A valine on an exposed β-strand marks this site on a SEC63 domain-containing protein from Colletotrichum, offering a binder both a nonpolar side chain to pack against and a backbone to pair with. The binder is a 126-residue nanobody (VHH). All structures and binding effects described here are computed, not measured.

Target sequence, possibly one domain of the protein: MASLVEHGVKTVRRLAEMDFFHIERVLSRNPPFGQKIVRSLAHFPRLVLAVDIPKRDEGPKSGIIVRAILGCSNREAPVWKKTTPWVTMAAETSDGRLVFFWKGKVKSLMPTKDLVFAIEAVKGEKVFVWASCEEIAGTYVTGEVTV

Starting nanobody: QVQLVESGGGLVQAGGSLRLSCAASGRLSDSYTVGWYRQAPGKQRELVAAIFPGDLTYYGDFVKGRFTISRGNAKNTVYLQMNSLSVEDTAVYYCAALDLSGGPKNVGDEDNVDYWGQGTQVTVSS

Predicted structure:
């Protein structure tokens, strides 16, 4: 891992996207070492997240609608420790209120899932959204939007 | 127990308009979101529009300003005005209600729907 970081590979996601010859050159390892790593990481969950406010009208003052587009870019549904991973997503306002929580199987995010929900927030506040696979380090993704 | 009944579907020429209605038995509480979903043959059901507590409205990207969701005066009827219809809008349209009294829920997740209507067919001919 330290050698990979020195060559600009800082996350397991980045490593999973590299071709095996590149991995072998970075680690100074002979084939098929890189191929073994790529095969092992094919099931590492790769989450993607985009967040917006679909309509910013000056309608009723009680809230806003947030859309989080959460997805998994793996070719096949990940299997981790012989099970399908769970994914959690949460949203928090800049004043520290937890305003949304969601949990589901990573398979349900393939290729993407629109999560659309209403929250209370004032103009100028930020809404922070984050998601990760439970019990799998390095799967964390974030997004934010300003009300 | 709430029952939802859709009406207003039918055959319409491209460029035309339809108004769908969703009547709820009794009153839905202020905590309900009402949504319209559609399902074309061979496709997954997708969210078209929703009206949240406080009358916040959401439209799927494909709507592009052509549809308007609204509540009736008595608050037990929800309408979907559909203008500038095209062949790609051909689908069965379903009314649905989601209880948000327990907090925010993803309206795009069909599993969060508490009540479904029977569906009404919309067919757009060229």
């Amino acid at each position: 891992m330290a050698s990979l970081v020195e060559h600009g590979v800082k996350t397991v996601r980045r490593l999973a996207e590299m071709d095996f010859f590149h991995i072998e050159r970075v680690l100074s390892r002979n084939p098929p070492f890189g191929q073994k790593i790529v095969r092992s990481l094919a099931h590492f969950p790769r989450l993607v997240l985009a967040v917006d406010i679909p309509k910013r009208d000056e309608g009723p003052k009680s809230g806003i609608i947030v859309r989080a587009i959460l997805g998994c870019s793996n070719r096949e549904a990940p299997v981790w420790k012989k099970t399908t991973p769970w994914v959690t997503m949460a949203a928090e306002t800049s004043d520290g209120r937890l305003v949304f929580f969601w949990k589901g199987k990573v398979k349900s995010l393939m290729p993407t899932k629109d999560l659309v929900f209403a929250i209370e927030a004032v103009k100028g506040e930020k809404v922070f959204v984050w998601a990760s696979c439970e019990e799998i380090a390095g799967t964390y993704v974030t997004g934010e939007v300003t009300v | 127990q709430v029952q939802l009944v859709e009406s207003g579907g039918g055959l319409v020429q491209a460029g035309g308009s339809l108004r769908l209605s969703c009547a709820a038995s009794g009153r839905l509480s202020d905590s309900y979101t009402v949504g319209w979903y559609r399902q074309a043959p061979g496709k997954q059901r997708e969210l078209v529009a929703a009206i949240f507590p406080g009358d916040l409205t959401y439209y799927g990207d494909f709507v592009k300003g052509r549809f308007t969701i609204s509540r009736g005066n008595a608050k037990n009827t929800v309408y979907l005005q559909m203008n500038s219809l095209s062949v790609e809008d051909t689908a069965v349209y379903y009314c649905a209600a989601l209880d948000l009294s327990g907090g925010p829920k993803n309206v795009g997740d069909e599993d969060n729907v508490d009540y479904w209507g029977q569906g009404t067919q919309v067919t757009v001919s060229s």

Residues are numbered sequentially along each chain, not by an antibody scheme. In the starting model, Phe52, Leu56 and Tyr58 of the binder's CDR2 gather around target Ile65, and framework Asp61 forms a salt bridge with target Arg67. From CDR3, Pro104 rests on target Phe100, while Asn106 and Val107 hydrogen-bond to the backbone of the exposed valine, Val116. Each mutant is made from and compared with the current lead, initially this design.

The Y58K mutation is predicted to be strongly deleterious and is not kept. Binder Tyr58 lies against target Pro54, Ile65 and Val116, whereas the lysine mutant cannot be placed reliably on the target. A flexible, charged side chain is probably a poor substitute for a broad ring on this nonpolar patch.

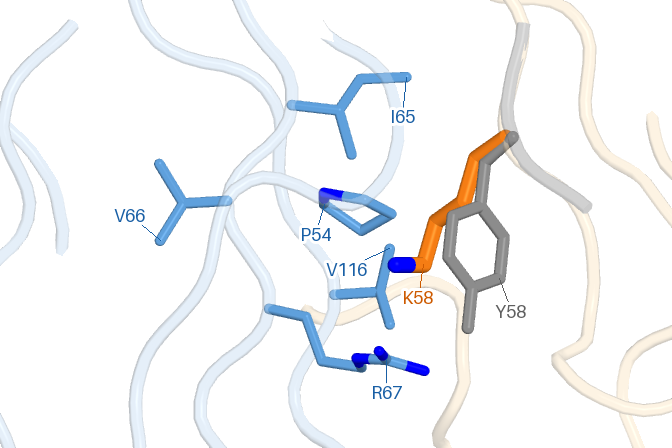
Y58K laid onto the earlier pose, with the old side chain gray, the new one orange, and target residues including Pro54, Ile65 and Val116 blue. The close-ups each come from a single predicted structure, whose polar contacts are dashed; the text counts only contacts that most of the models share.

D111E, in CDR3, is predicted to be beneficial, and this mutant becomes the current lead. Neither aspartate nor glutamate touches the target persistently. Nearby binder Asp109, however, gains a hydrogen bond to target Trp102 and a salt bridge with target Lys113. The longer side chain may act indirectly, favoring a loop conformation that presents Asp109 to these partners.

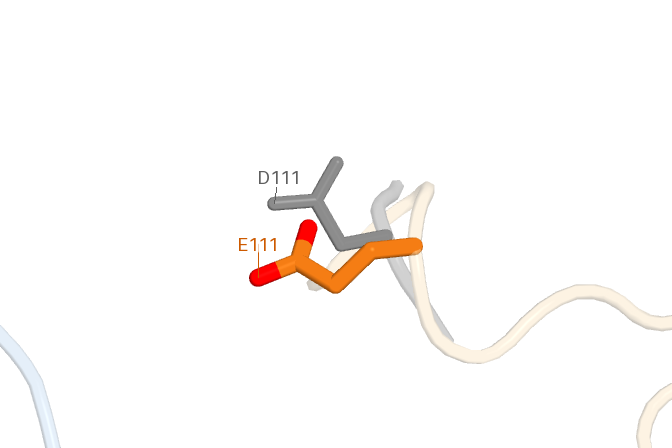
D111E, with no target residue close enough to be drawn.

For D55Y/L56Y/D109Y, the predicted effect is strongly deleterious, and the lead is unchanged. In the lead, Asp55 grazes target Lys61, Leu56 sits against target Lys61, Gly63, Ile64 and Ile65, and Asp109 engages target Trp102 and Lys113. The mutant has no dependable binding mode. Crowding in CDR2 and removal of the charge at position 109 are both plausible causes, but they cannot be separated here.

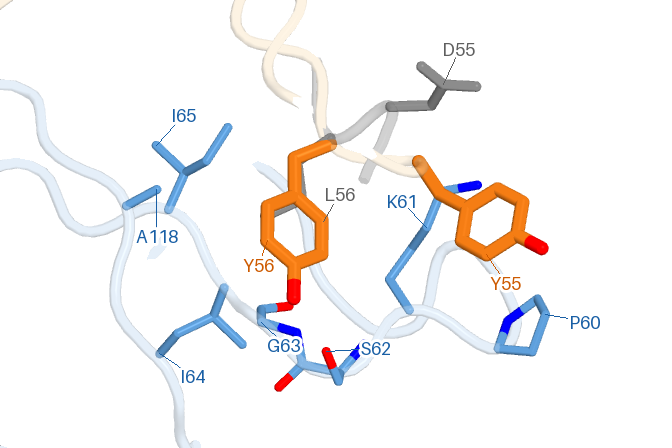
L56Y and D55Y laid onto the earlier pose, near target Lys61, Gly63, Ile64 and Ile65.

K105F is predicted to be deleterious and is set aside. Binder Lys105 only brushes target Phe100, Val116 and Phe117, while the phenylalanine settles on target Leu98 and Phe101 and the nanobody shifts. Binder Pro104 gains contact with target Leu98 and Val99, as does binder Phe52 with target Phe117. In exchange, binder Thr57 loses its hydrogen bond to target Lys55, and binder Asn106 leaves target Leu115 and the Val116 backbone. The new packing apparently does not repay what it displaces.

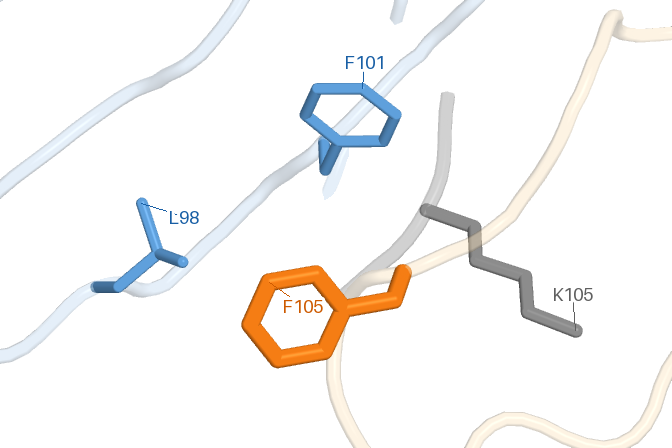
K105F beside target Leu98 and Phe101, with the old binder laid onto the new pose.

A strongly deleterious effect is predicted for F52I, so the lead retains Phe52. Both side chains touch target Ile65 and Ala118, and binder Asn106 even adds a hydrogen bond to the backbone of target Asp114. The contacts therefore do not explain the result, although a flat ring may cover this surface better than a smaller, branched side chain.

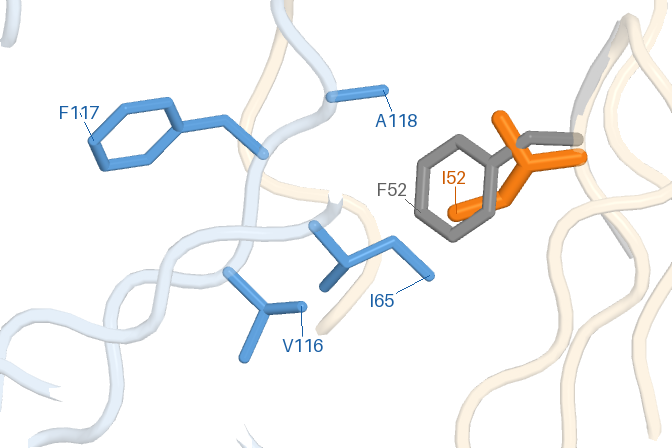
F52I with target Ile65, Val116, Phe117 and Ala118.

The CDR2 mutant F52Y/G54K/L56N is predicted to be deleterious and is not carried forward. Tyr52 preserves the packing against target Ile65 and Ala118. Lys54 forms a salt bridge with target Glu120, where glycine only skims target Lys61. Asn56 hydrogen-bonds to the backbone of target Gly63 and still meets Ile65, but lacks leucine's packing against Lys61 and Ile64. Elsewhere, binder Pro104 leaves target Phe100, and binder Asp61 approaches the like-charged target Asp114. Lost nonpolar contact and repulsion may outweigh the polar gains, though no single mutation can be blamed.

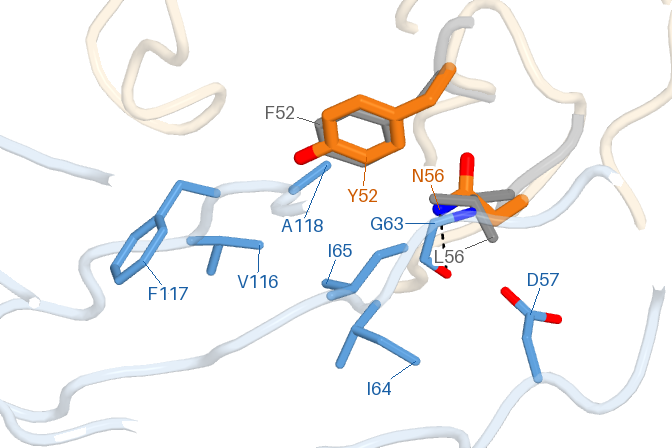
L56N and F52Y among target residues including Gly63, Ile64, Ile65 and Ala118.

Y58V is predicted to be strongly deleterious, leaving the lead as it is. The tyrosine's contacts with target Pro54, Ile65 and Val116 give way to an uncertain placement of the whole nanobody. Valine is nonpolar but short, which suggests that this position needs reach and surface area as well as hydrophobicity.

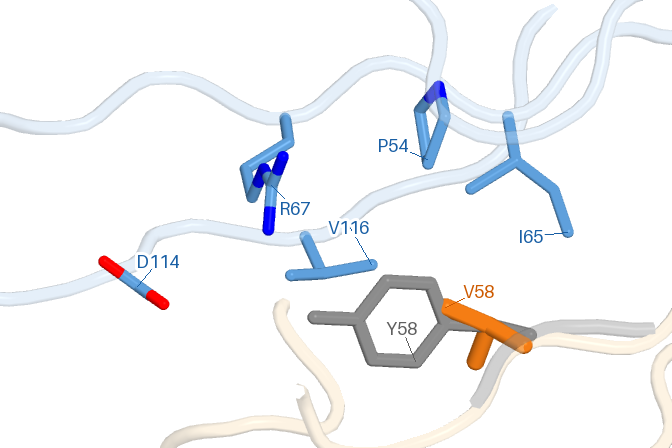
Y58V with target Pro54, Ile65, Arg67, Asp114 and Val116.

With L56W, the prediction is strongly deleterious, and Leu56 stays. Tryptophan keeps leucine's contacts with target Lys61, Gly63, Ile64 and Ile65 and extends to target Asp57. No lost contact accounts for the outcome; the bulky indole may simply fit less comfortably against this stretch of the target.

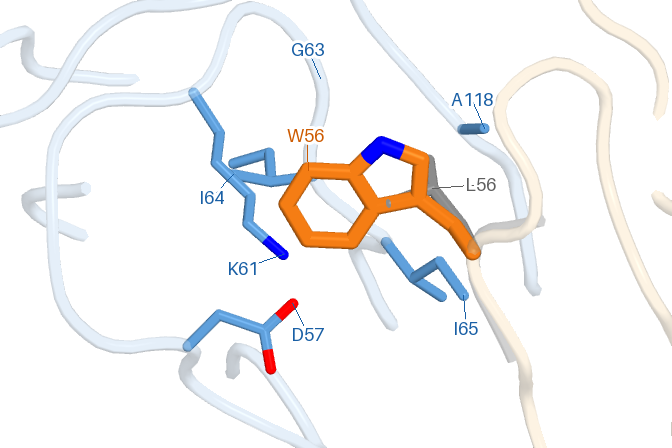
L56W near target Asp57, Lys61, Gly63, Ile64 and Ile65.

Together, T57V/Y58S/K105N are predicted to be strongly deleterious, and none is retained. No reliable complex emerges for this mutant. Valine lacks the hydroxyl with which Thr57 can bond to target Lys55, serine is too small to replace Tyr58 across target Pro54, Ile65 and Val116, and Asn105 replaces a lysine that hardly meets the target. Loss of the ring is a likely contributor, given the single mutants at position 58, but it is not isolated here.

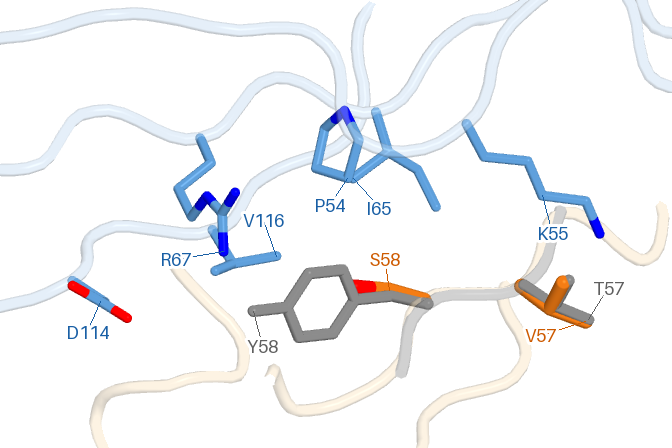
Y58S and T57V laid onto the earlier pose, near target Pro54, Lys55, Ile65 and Val116.

The CDR3 mutant L100Q/V107I/V113Y is predicted to be beneficial, and all three mutations join D111E in the current lead. Like the valine before it, Ile107 pairs backbone to backbone with target Val116 and packs against it. Binder positions 100 and 113 make no lasting target contact before or after. The unchanged contacts leave the gain unexplained. Fuller packing by isoleucine or an effect on loop shape is possible, but neither can be singled out.

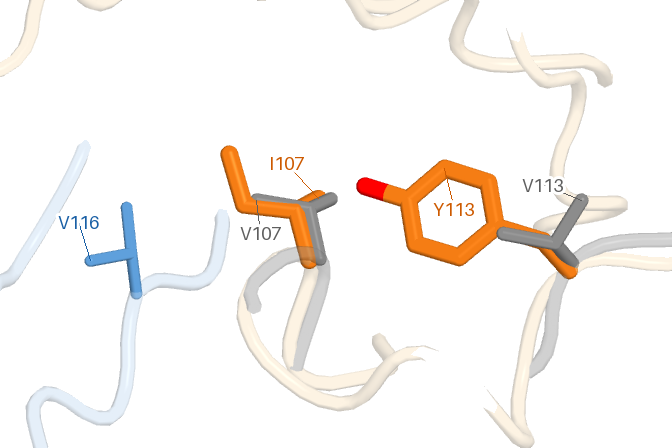
V107I and V113Y with target Val116.

T57N/Y58N/I107F is predicted to be strongly deleterious and does not replace the lead. It alters the residue that bonds to target Lys55, the ring that covers target Pro54, Ile65 and Val116, and the residue paired with the Val116 backbone. The resulting model is too uncertain to assign new contacts. A small polar residue at position 58 could be enough to cause this, so the effects of Asn57 and Phe107 remain unknown.

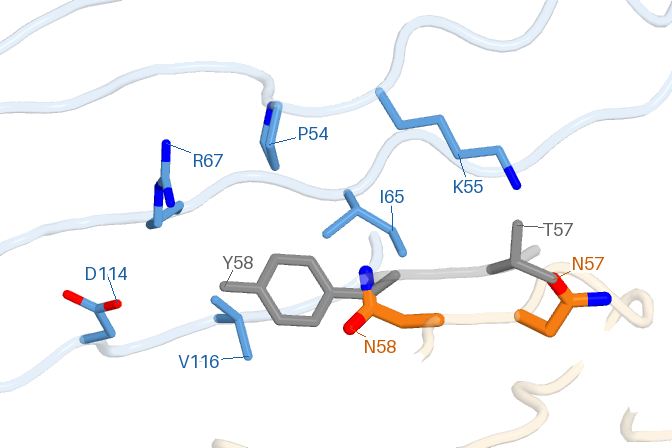
Y58N and T57N near target Pro54, Lys55, Ile65 and Val116.

For Y58M, too, the predicted effect is strongly deleterious, and the tyrosine stays. Methionine reaches the same target residues, Pro54, Ile65 and Val116, and binder Pro104 gains contact with target Ala118, so the contacts alone give no reason for the drop. Taken with the lysine and valine mutants, the result suggests that the patch prefers tyrosine's rigid, flat ring to an aliphatic chain.

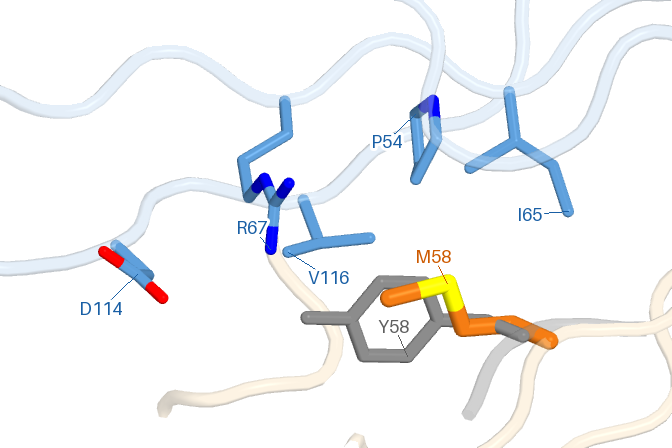
Y58M with target Pro54, Ile65, Arg67, Asp114 and Val116.

G108T is predicted to be beneficial and enters the current lead. Binder Gly108 makes only glancing contact with target Lys113, whereas threonine hydrogen-bonds to the backbone of target Asp114 and packs against Val116. With both a hydroxyl and a methyl group, threonine seems well matched to a strand that exposes polar backbone beside a nonpolar side chain. It may also stiffen the loop.

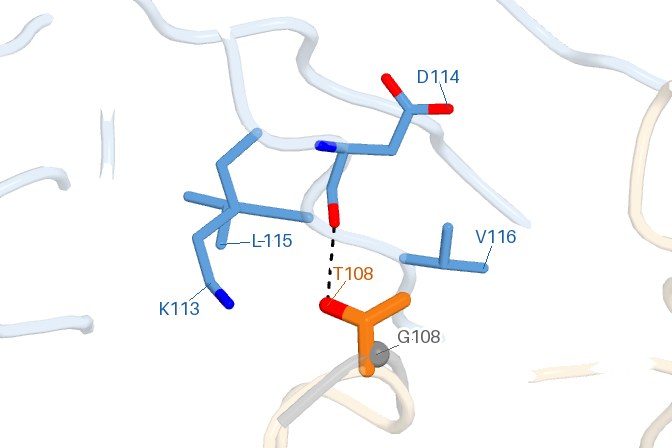
G108T alongside target Lys113, Asp114, Leu115 and Val116.

The D109N mutation is predicted to be strongly deleterious, so Asp109 is retained. The aspartate's hydrogen bond to target Trp102 and salt bridge with Lys113 are replaced by faint contact with those residues and target Leu115. Because asparagine is nearly the same size but uncharged, the negative charge is probably what secures this part of CDR3.

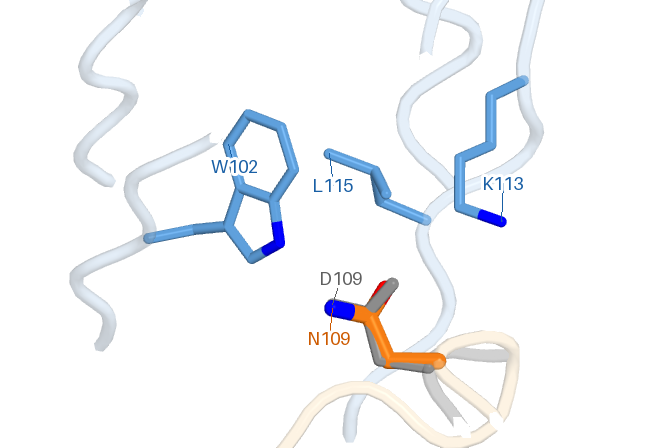
D109N with target Trp102, Lys113 and Leu115.

A deleterious effect is predicted for N106S, and the lead keeps Asn106. Serine preserves both the packing against target Leu115 and the hydrogen bond to the Val116 backbone, while binder Thr108 adds packing against target Asp114. These contacts do not account for the decline, though the shorter side chain may fill the space less completely.

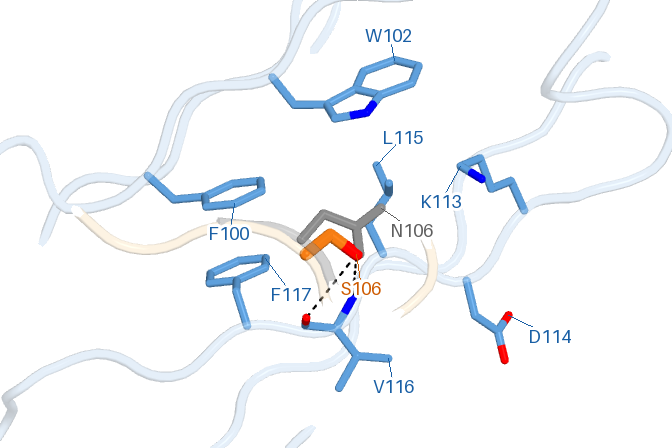
N106S among target residues including Phe100, Asp114, Leu115 and Val116.

The best design overall carries L100Q/V107I/G108T/D111E/V113Y, all in CDR3. It is predicted to be a large improvement on the starting nanobody, and its interface is modelled with confidence.

Final nanobody: QVQLVESGGGLVQAGGSLRLSCAASGRLSDSYTVGWYRQAPGKQRELVAAIFPGDLTYYGDFVKGRFTISRGNAKNTVYLQMNSLSVEDTAVYYCAALDQSGGPKNITDEENYDYWGQGTQVTVSS

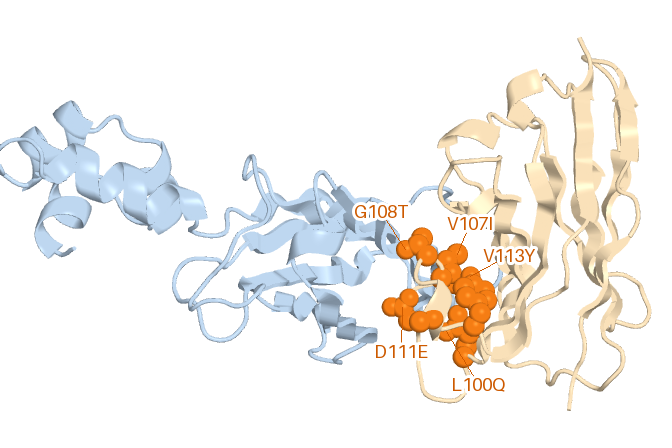
The final complex, with the target pale blue, the binder pale orange, and side chains that differ from the start shown as orange spheres.

Against this target, the predictions favor a binder that covers the nonpolar surface around Ile65 with CDR2 and follows the strand from Lys113 to Val116 with CDR3. In CDR2 they favor aromatic Phe52 and Tyr58 and a medium-sized, nonpolar Leu56, with framework Asp61 facing target Arg67. In CDR3 they favor Asn106 and a β-branched, nonpolar residue at position 107 bonded to the backbone of target Val116, Thr108 bonded to that of target Asp114, and a negative charge at position 109 for target Trp102 and Lys113. Binder Glu111 appears to help without direct contact. The changes to avoid are removing either CDR2 ring, enlarging Leu56, shortening Asn106, neutralizing Asp109, and placing a bulky aromatic at position 105, where new packing comes at the expense of contact with the strand.